# Minibinder design against a Mariniradius PLAT domain-containing protein

The starting design was a helical, 71-residue minibinder that laid its first helix across a PLAT domain-containing protein from Mariniradius. All structures and binding effects described here came from computational prediction, not laboratory testing.

Target sequence: MLVLALFSCKRPANEQLQSETEVAKEDTTAFSLDSFTEFPEEVMGCSCYFGLDSAAFAQGQYEFVSDFGETAFVSINGEITKFTRVSREEVDSVTTKSRYENLDFWLSIQLIDGRALDYEVSRMTGKMTLGNKSGKEISVDLFGVCGC

Starting binder: SDLERELYMVKRAKFRVHRRIIQLKILGWIMIQNGSDEDDIREVEREIEELERQYRELKRIEKDLERRLRQ

Here is the predicted structure of the unmutated complex.
């Protein structure tokens, strides 16, 4: 980091790649939102866990995991990254919106509680937007559950 | 203590098994909606039954450890 972040001036722009420097400070300007398979250890008990769709969810490929309260996790640039909830709004009887933040990113989640699958399992769908201070945003759909 | 650590590990295993049960129940629902082969659906159902047995055993172990920690 230190070495690279300070100086990625090397270009360049060395051309083989496209629009550089990006490399130098790029971490907060360009970022990826990734799936992850490692369930965060600090989330124990009641949780929400979501994949990009029902198949990803069933395979344990997560896009968003939270502890029902203050803490959520997504993977940014391949690294599971912690967020803290700053607000929650019940839009209607089945829809909530929540906002999470950390030092570099914000996360907006809208969840819709679906019909019970068949007994004690309710599926949920939603939309998540991850953004940084520069105004770049990535949005994905979500499928998963919340429960104890 | 060793007992507290063991209880923590049992709780982690219990919650992981429970999540897998939920994931497989959703998989089974998807397979039914998609008209998957009956033998494949029954295999998922059998895996769920085994995991439910494991979940019940983990709950019994958890309760035993909690009781021992209270003495």
């Amino acid at each position: 980091m230190l070495v690279l972040a300070l100086f990625s001036c090397k270009r360049p722009a060395n051309e083989q790649l496209q629009s550089e420097t990006e490399v130098a400070k790029e971490d907060t300007t360009a970022f990826s939102l990734d799936s992850f398979t490692e369930f965060p250890e600090e989330v124990m008990g009641c949780s929400c866990y979501f994949g990009l769709d029902s198949a990803a969810f069933a395979q344990g490929q997560y896009e968003f995991v939270s502890d029902f309260g203050e803490t959520a996790f997504v993977s940014i640039n391949g690294e599971i990254t912690k967020f803290t909830r700053v607000s929650r709004e019940e839009v209607d009887s089945v829809t909530t919106k929540s906002r999470y933040e950390n030092l570099d990113f914000w996360l907006s989640i809208q969840l819709i509680d679906g019909r019970a699958l068949d007994y004690e399992v309710s599926r949920m769908t939603g939309k998540m937007t991850l953004g940084n201070k520069s105004g770049k945003e990535i949005s994905v759909d979500l499928f998963g559950v919340c429960g104890c | 203590s060793d007992l507290e650590r063991e209880l923590y590990m049992v709780k982690r295993a219990k919650f992981r098994v429970h999540r897998r049960i939920i994931q497989l129940k959703i998989l089974g629902w998807i397979m039914i909606q998609n008209g998957s082969d009956e033998d494949d659906i029954r295999e998922v159902e059998r895996e769920i039954e085994e995991l439910e047995r494991q979940y019940r055993e983990l709950k019994r172990i958890e309760k035993d450890l909690e009781r021992r920690l209270r003495q």

At one end of the interface, binder Tyr8, Arg12 and Phe15 gathered around target Met44, and Arg12 formed a salt bridge with target Glu41. In the middle, binder Arg19 lay against target Phe39 and Tyr49, while binder Gln23 hydrogen-bonded to target Tyr62 and the Phe57 backbone. Binder Ile22 and Ile26 covered a hydrophobic target patch of Phe57, Leu117, Val121, Phe143 and Val145.

Each candidate carried binder substitutions made in the parent sequence, the best design up to that point.

## 1. Arg20→His/Ile22→Lys/Gln23→Asn/Ile26→Gly

Once these substitutions were made, the predicted interaction was severely undermined. The binder could not be placed reliably, so its new contacts were unknown. Putting a charge at position 22 and removing the side chain at 26 plausibly spoiled the fit to the hydrophobic patch.

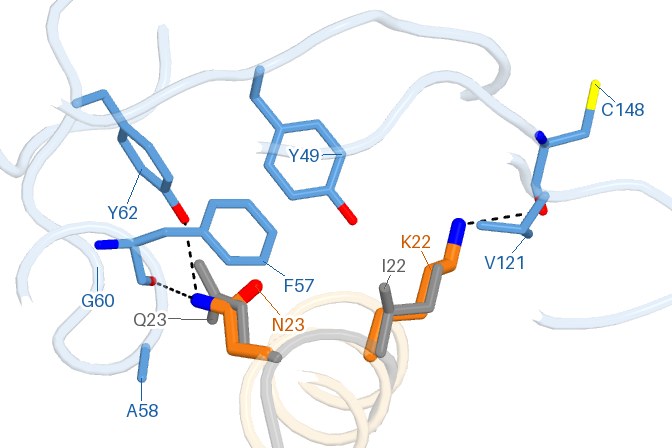
Gln23→Asn and Ile22→Lys near target Tyr49, Phe57, Tyr62 and Val121, with old side chains gray, new ones orange and target residues blue. Dashes in these pictures mark polar contacts in a single prediction; only those that persist from model to model count as bonds in the text.

## 2. Tyr8→Pro/Ile22→Val/Ile26→Gln/Leu27→Phe

For this binder, predicted association was disfavored relative to the parent sequence. Val22, Gln26 and Phe27 kept their predecessors' partners, but Pro8 only grazed target Met44, and binder Arg12 lost its salt bridge. Proline may have disturbed the helix, and glutamine may have suited the nonpolar patch poorly.

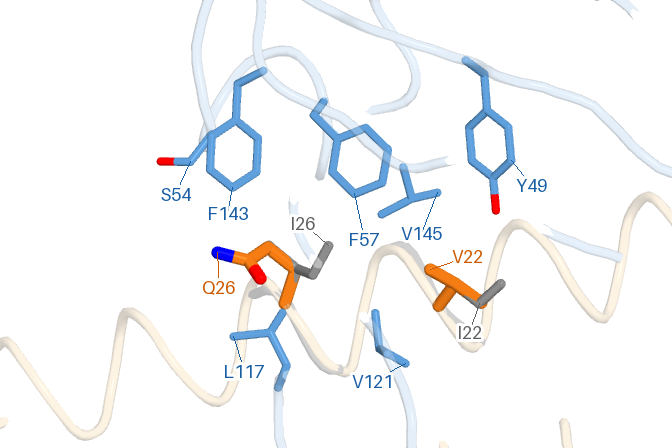
Ile26→Gln and Ile22→Val beside target Phe57, Leu117, Val121, Phe143 and Val145.

## 3. Arg19→Thr/Arg20→Glu/Lys25→Glu/Ile26→Met

This variant was predicted to be far less able to bind. The binder shifted: Thr19 no longer reached target Phe39, Glu20 lost arginine's hydrogen bond to the target Ala58 backbone, and Met26 exchanged target Leu117 for Ala58. The added negative charge may also have been unwelcome on this acidic target.

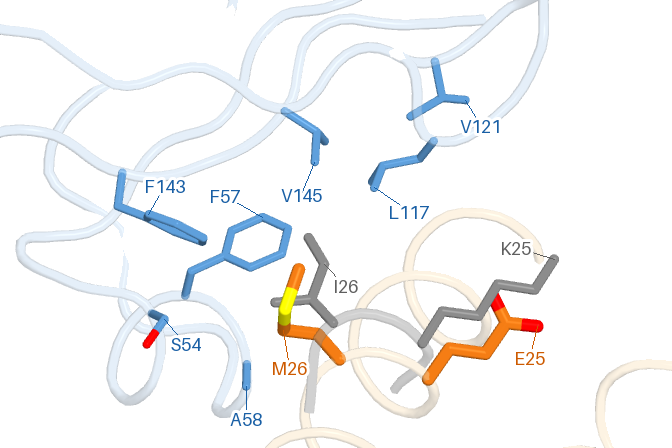
Ile26→Met and Lys25→Glu with target Phe57, Ala58, Leu117 and Phe143.

## 4. Arg12→Ala/Ile22→Gly/Ile26→Gln/Ile30→Val

With these changes, the modelled interaction was greatly weakened. Ala12 gave up the salt bridge, and Gly22 only skimmed the valines that isoleucine had covered. Gln26 gained a hydrogen bond to the target Gly144 backbone and Val30 reached target Phe143, apparently too little to compensate. Glycine may also have loosened the helix.

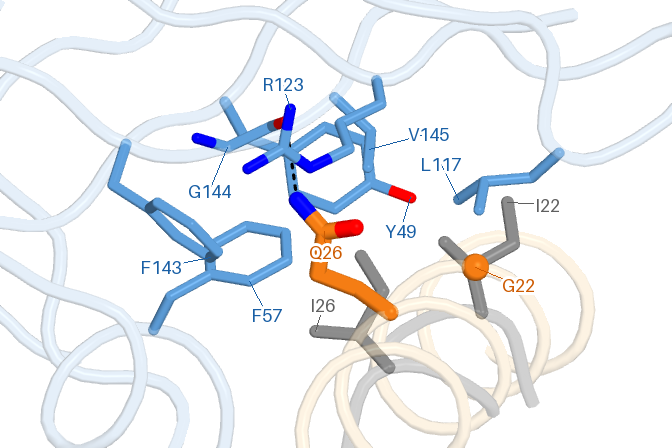
Ile26→Gln and Ile22→Gly near target Phe57, Phe143, Gly144 and Val145.

## 5. Phe15→Ala/Gln23→Met/Lys25→Arg/Leu27→Met

Computed association for this candidate was strongly disfavored. Ala15 retained little contact with target Met44, and Met23 touched target Phe57 without glutamine's hydrogen bonds. Arg25 formed a new salt bridge with target Asp118, which seemingly could not offset the losses.

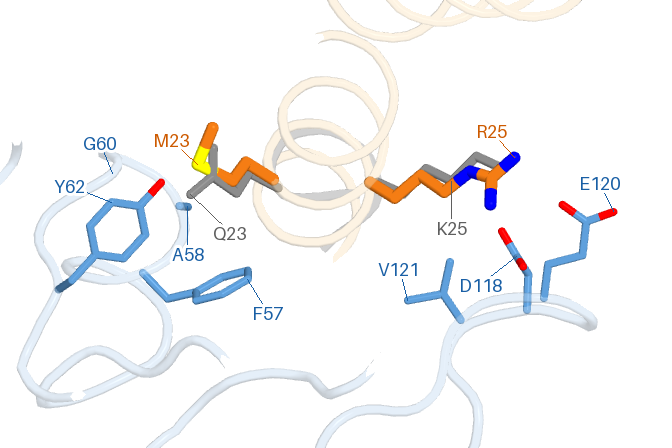
Gln23→Met and Lys25→Arg with target Phe57, Tyr62 and Asp118.

## 6. Arg19→Tyr

The Arg19→Tyr variant was expected to bind less well. Tyrosine stayed against target Phe39 and Tyr49, adding contact with Ser47 and a hydrogen bond to the Gly45 backbone. These contacts did not explain the decline. One possibility was the loss of arginine's flat, positively charged group, which can interact favorably with aromatic rings.

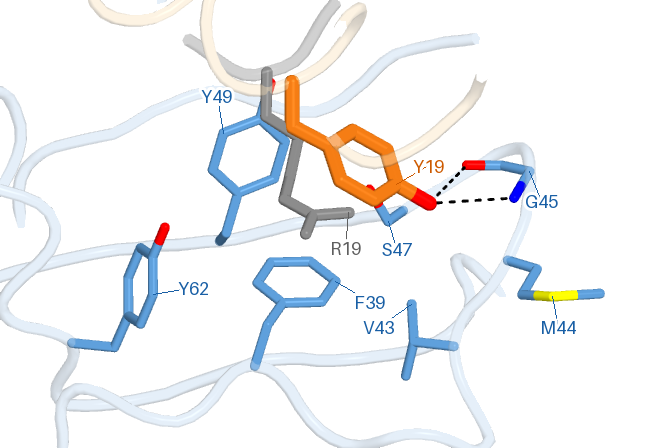
Arg19→Tyr among target Phe39, Gly45, Ser47 and Tyr49.

## 7. Arg12→Ala/Phe15→Leu/Leu27→Val/Ile30→Phe

After these substitutions, the predicted interaction was roughly preserved, and the parent sequence was retained. Ala12 and Leu15 still met target Met44, Val27 drew back from target Ala58, and Phe30 reached target Phe143. The salt bridge to target Glu41 disappeared, so it was either dispensable or balanced by another change.

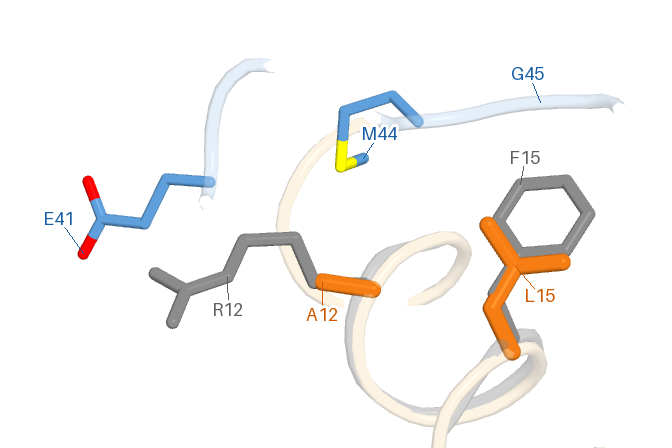
Phe15→Leu and Arg12→Ala beside target Glu41, Met44 and Gly45.

## 8. Gln23→Met

For the binder carrying Gln23→Met alone, modelled association was disfavored. Methionine rested against target Phe57 and Gly60 but could not replace the hydrogen bonds to Tyr62 and the Phe57 backbone. Binder Arg20 also lost its bond to target Ala58. Position 23 appeared to need a polar group.

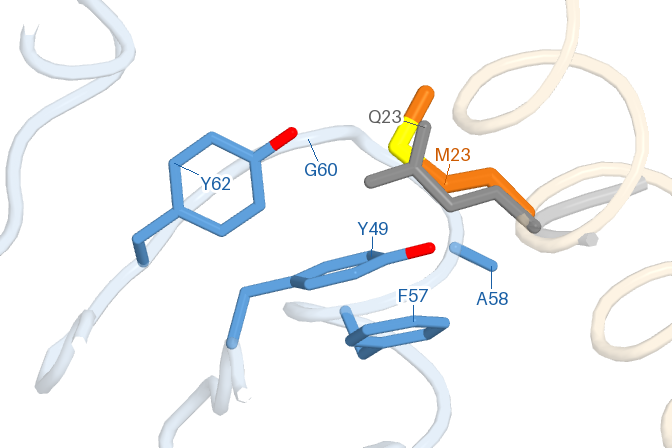
Gln23→Met near target Phe57, Ala58, Gly60 and Tyr62.

## 9. Lys11→Glu/Arg12→Glu/Arg19→Lys/Arg20→Lys

This variant was predicted to be a weaker binder. Glu12 lost target Glu41, which it would be expected to repel. Lys19 kept arginine's aromatic neighbors, but Lys20 made no lasting contact, and binder Gln23 came away from target Phe57 and Ala58. The charge reversals and the arginine replacements could both have contributed.

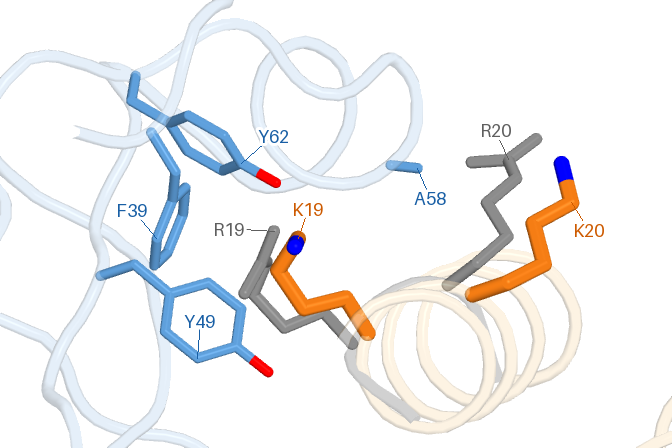
Arg19→Lys and Arg20→Lys with target Phe39, Tyr49 and Ala58.

## 10. Arg19→Met

Once Arg19→Met was made, the computed interaction was weakened. Methionine still lay against target Phe39 and Tyr49, although binder His18 lost a hydrogen bond to the target Cys148 backbone and binder Leu27 left target Ala58. As with tyrosine, occupying the site without arginine's charged group seemed insufficient.

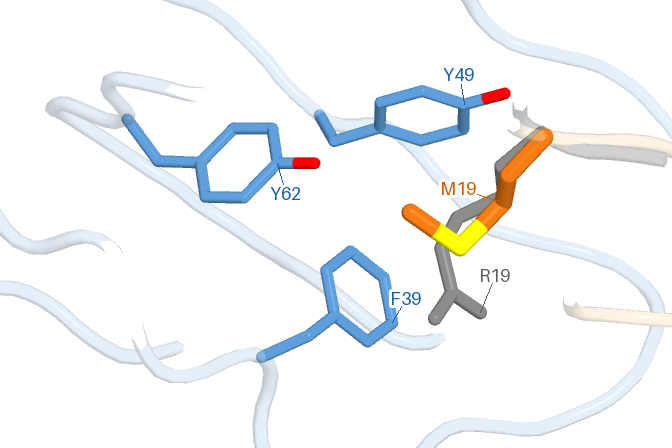
Arg19→Met beside target Phe39, Tyr49 and Tyr62.

## 11. Ile22→Gln

With Ile22→Gln, predicted association was favored over the parent sequence, and this candidate replaced it. Where isoleucine had sat against target Val121 and Val145, glutamine only brushed Tyr49, Phe57 and Val121. Binder Ile26 gained target Ser54, while binder Gln23 lost its backbone hydrogen bond. The contacts offered no clear explanation, though an unbranched side chain may have let the helix settle better.

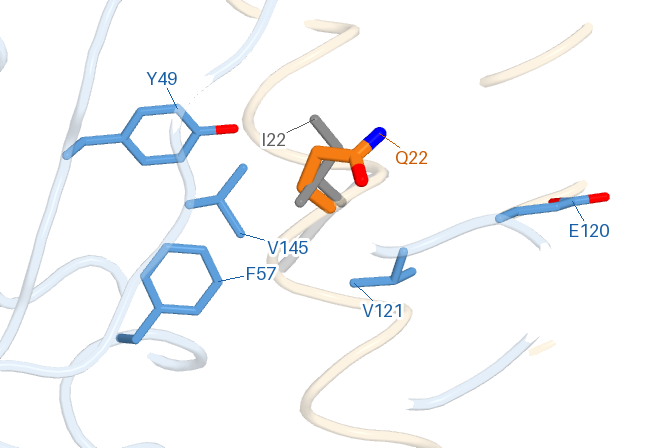
Ile22→Gln near target Tyr49, Phe57, Val121 and Val145.

## 12. Tyr8→Gln/Lys11→Glu/Arg12→Leu/Arg19→Lys

These substitutions were predicted to leave the binder much less able to bind than the Gln22 parent sequence. Gln8 lost target Met44 and Glu11 scarcely reached it. Leu12 met that methionine but gave up the salt bridge, and Lys19 lost target Phe39. The combined losses probably loosened the hold on this target loop.

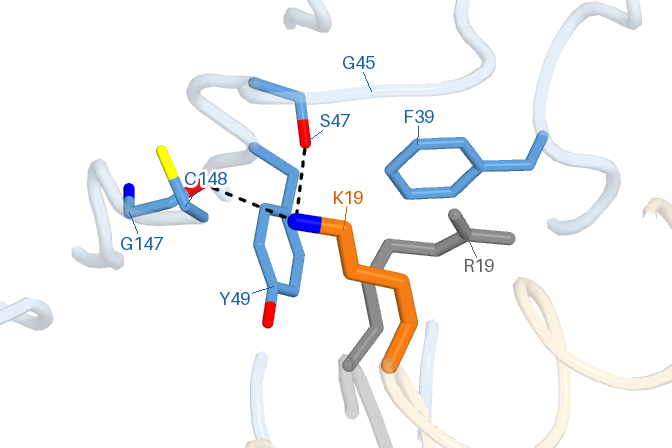
Arg19→Lys with target Phe39, Gly45, Ser47 and Tyr49.

## 13. Arg12→Asn/Ile26→Trp/Ile30→Leu/Glu52→Leu

Here the modelled interaction was sharply undermined. Trp26 kept target Phe57 and Phe143 but traded Ser54 and Leu117 for Tyr119 and Arg123, while Leu30 moved from target Ser54 to Ala55. Asn12 lost the salt bridge, and position 52 remained off the interface. Tryptophan may have been too bulky for isoleucine's site.

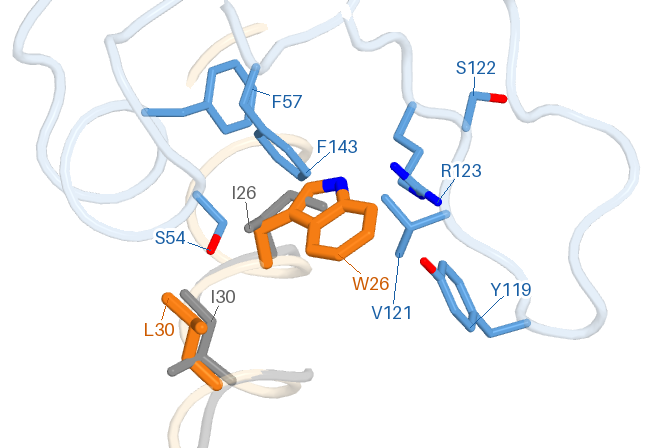
Ile26→Trp and Ile30→Leu among target Ser54, Phe57, Tyr119, Arg123 and Phe143.

## 14. Ser1→Gly/Arg12→Lys/Phe15→Asp/Gln23→His

Computed association for this binder was favored, and it became the parent sequence. His23 kept the hydrogen bond to target Tyr62 while nestling against Phe57, Ala58, Gly60 and Tyr62 itself. Lys12 replaced the salt bridge with a hydrogen bond to the target Glu41 backbone, and Asp15 exchanged phenylalanine's nonpolar contacts for one to the target Gly45 backbone. Binder Gln22 settled against target Phe57 and Val145; Gly1 made no steady contact. Polar groups matched to the loop's backbone and a snug histidine ring may both have helped, but neither was tested separately.

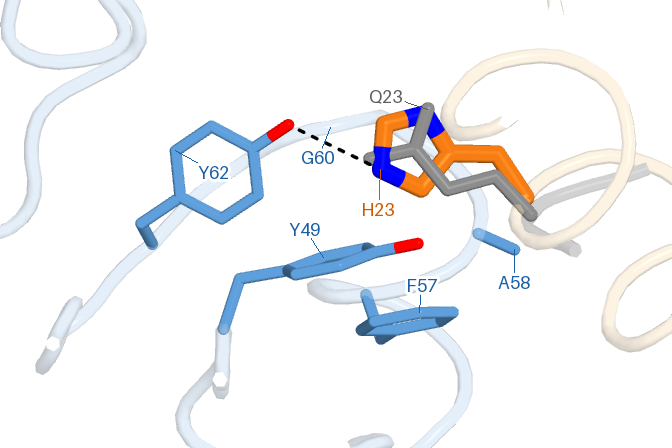
Gln23→His beside target Phe57, Ala58, Gly60 and Tyr62.

## 15. Glu38→Gln

The Glu38→Gln variant was expected to bind about as well as the parent sequence, and was not carried forward. This position on the binder's second helix had no lasting target contact with either side chain, consistent with the neutral result.

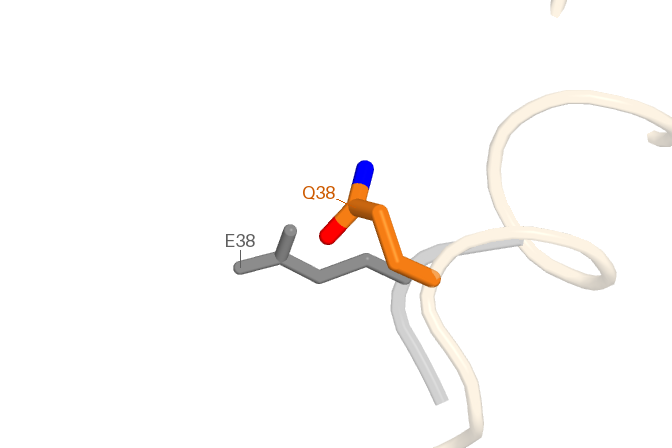
Glu38→Gln, with no target residue near enough to be drawn.

## 16. Arg19→Met/Gln22→Ile/Lys25→Leu/Leu27→Phe

Once these were introduced, the predicted interaction was greatly weakened. Met19 kept its aromatic neighbors, Ile22 traded target Tyr49 for Val121, and Phe27 leaned on target Ala58. Leu25 lost lysine's contact with target Tyr119, and binder Trp29 left target Phe143. The result agreed with the earlier preferences for Arg19 and Gln22, without isolating either.

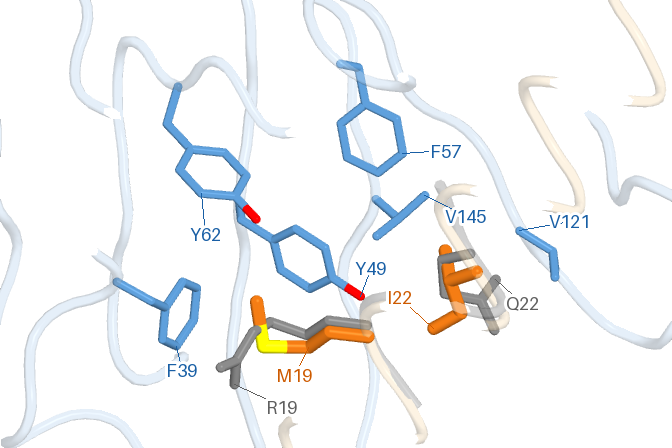
Gln22→Ile and Arg19→Met near target Phe39, Tyr49, Phe57, Val121 and Val145.

## The final design

Candidate 14 was the best overall, with a confidently modelled interface and better predicted binding than the starting design. It carried Ser1→Gly/Arg12→Lys/Phe15→Asp/Ile22→Gln/Gln23→His.

Final binder: GDLERELYMVKKAKDRVHRRIQHLKILGWIMIQNGSDEDDIREVEREIEELERQYRELKRIEKDLERRLRQ

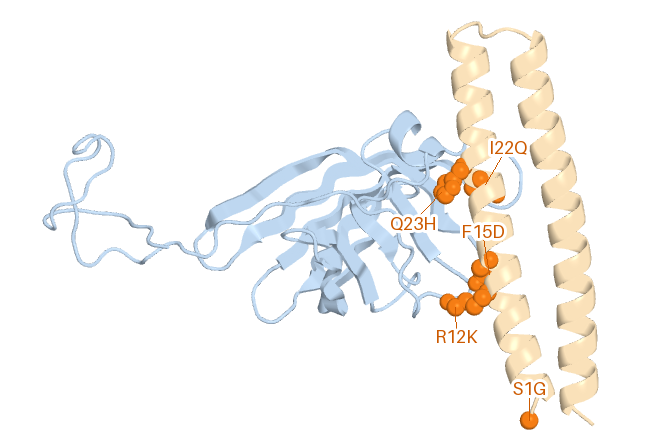
The final complex, with the target pale blue, the binder pale orange and side chains differing from the start as orange spheres.

## What the target wants from a binder

The predictions favored a helix with polar side chains at the center of its binding face. The clearest preferences, supported by single substitutions, were arginine at binder position 19 against target Phe39 and Tyr49, glutamine over isoleucine at 22, and a hydrogen-bonding residue at 23 facing target Tyr62, histidine in the best design.

Evidence elsewhere came from combined changes. At the target's Glu41–Gly45 loop, the favored binder used Tyr8 and Lys11 to cover Met44, and Lys12 and Asp15 to hydrogen-bond to the backbone, with no need for the original salt bridge. At the other end, binder Ile26, Trp29 and Ile30 supplied nonpolar contact around target Ser54, Phe57 and Phe143. Every candidate that replaced Ile26 fared worse, suggesting a preference for a medium-sized, branched hydrophobic residue there.

The predictions argued against methionine at 19 or 23 and tyrosine at 19. Less directly, they disfavored proline or glycine within the binding helix and glutamate at 11, 12 or 20. Extra contacts or greater hydrophobicity alone did not reliably improve predicted binding.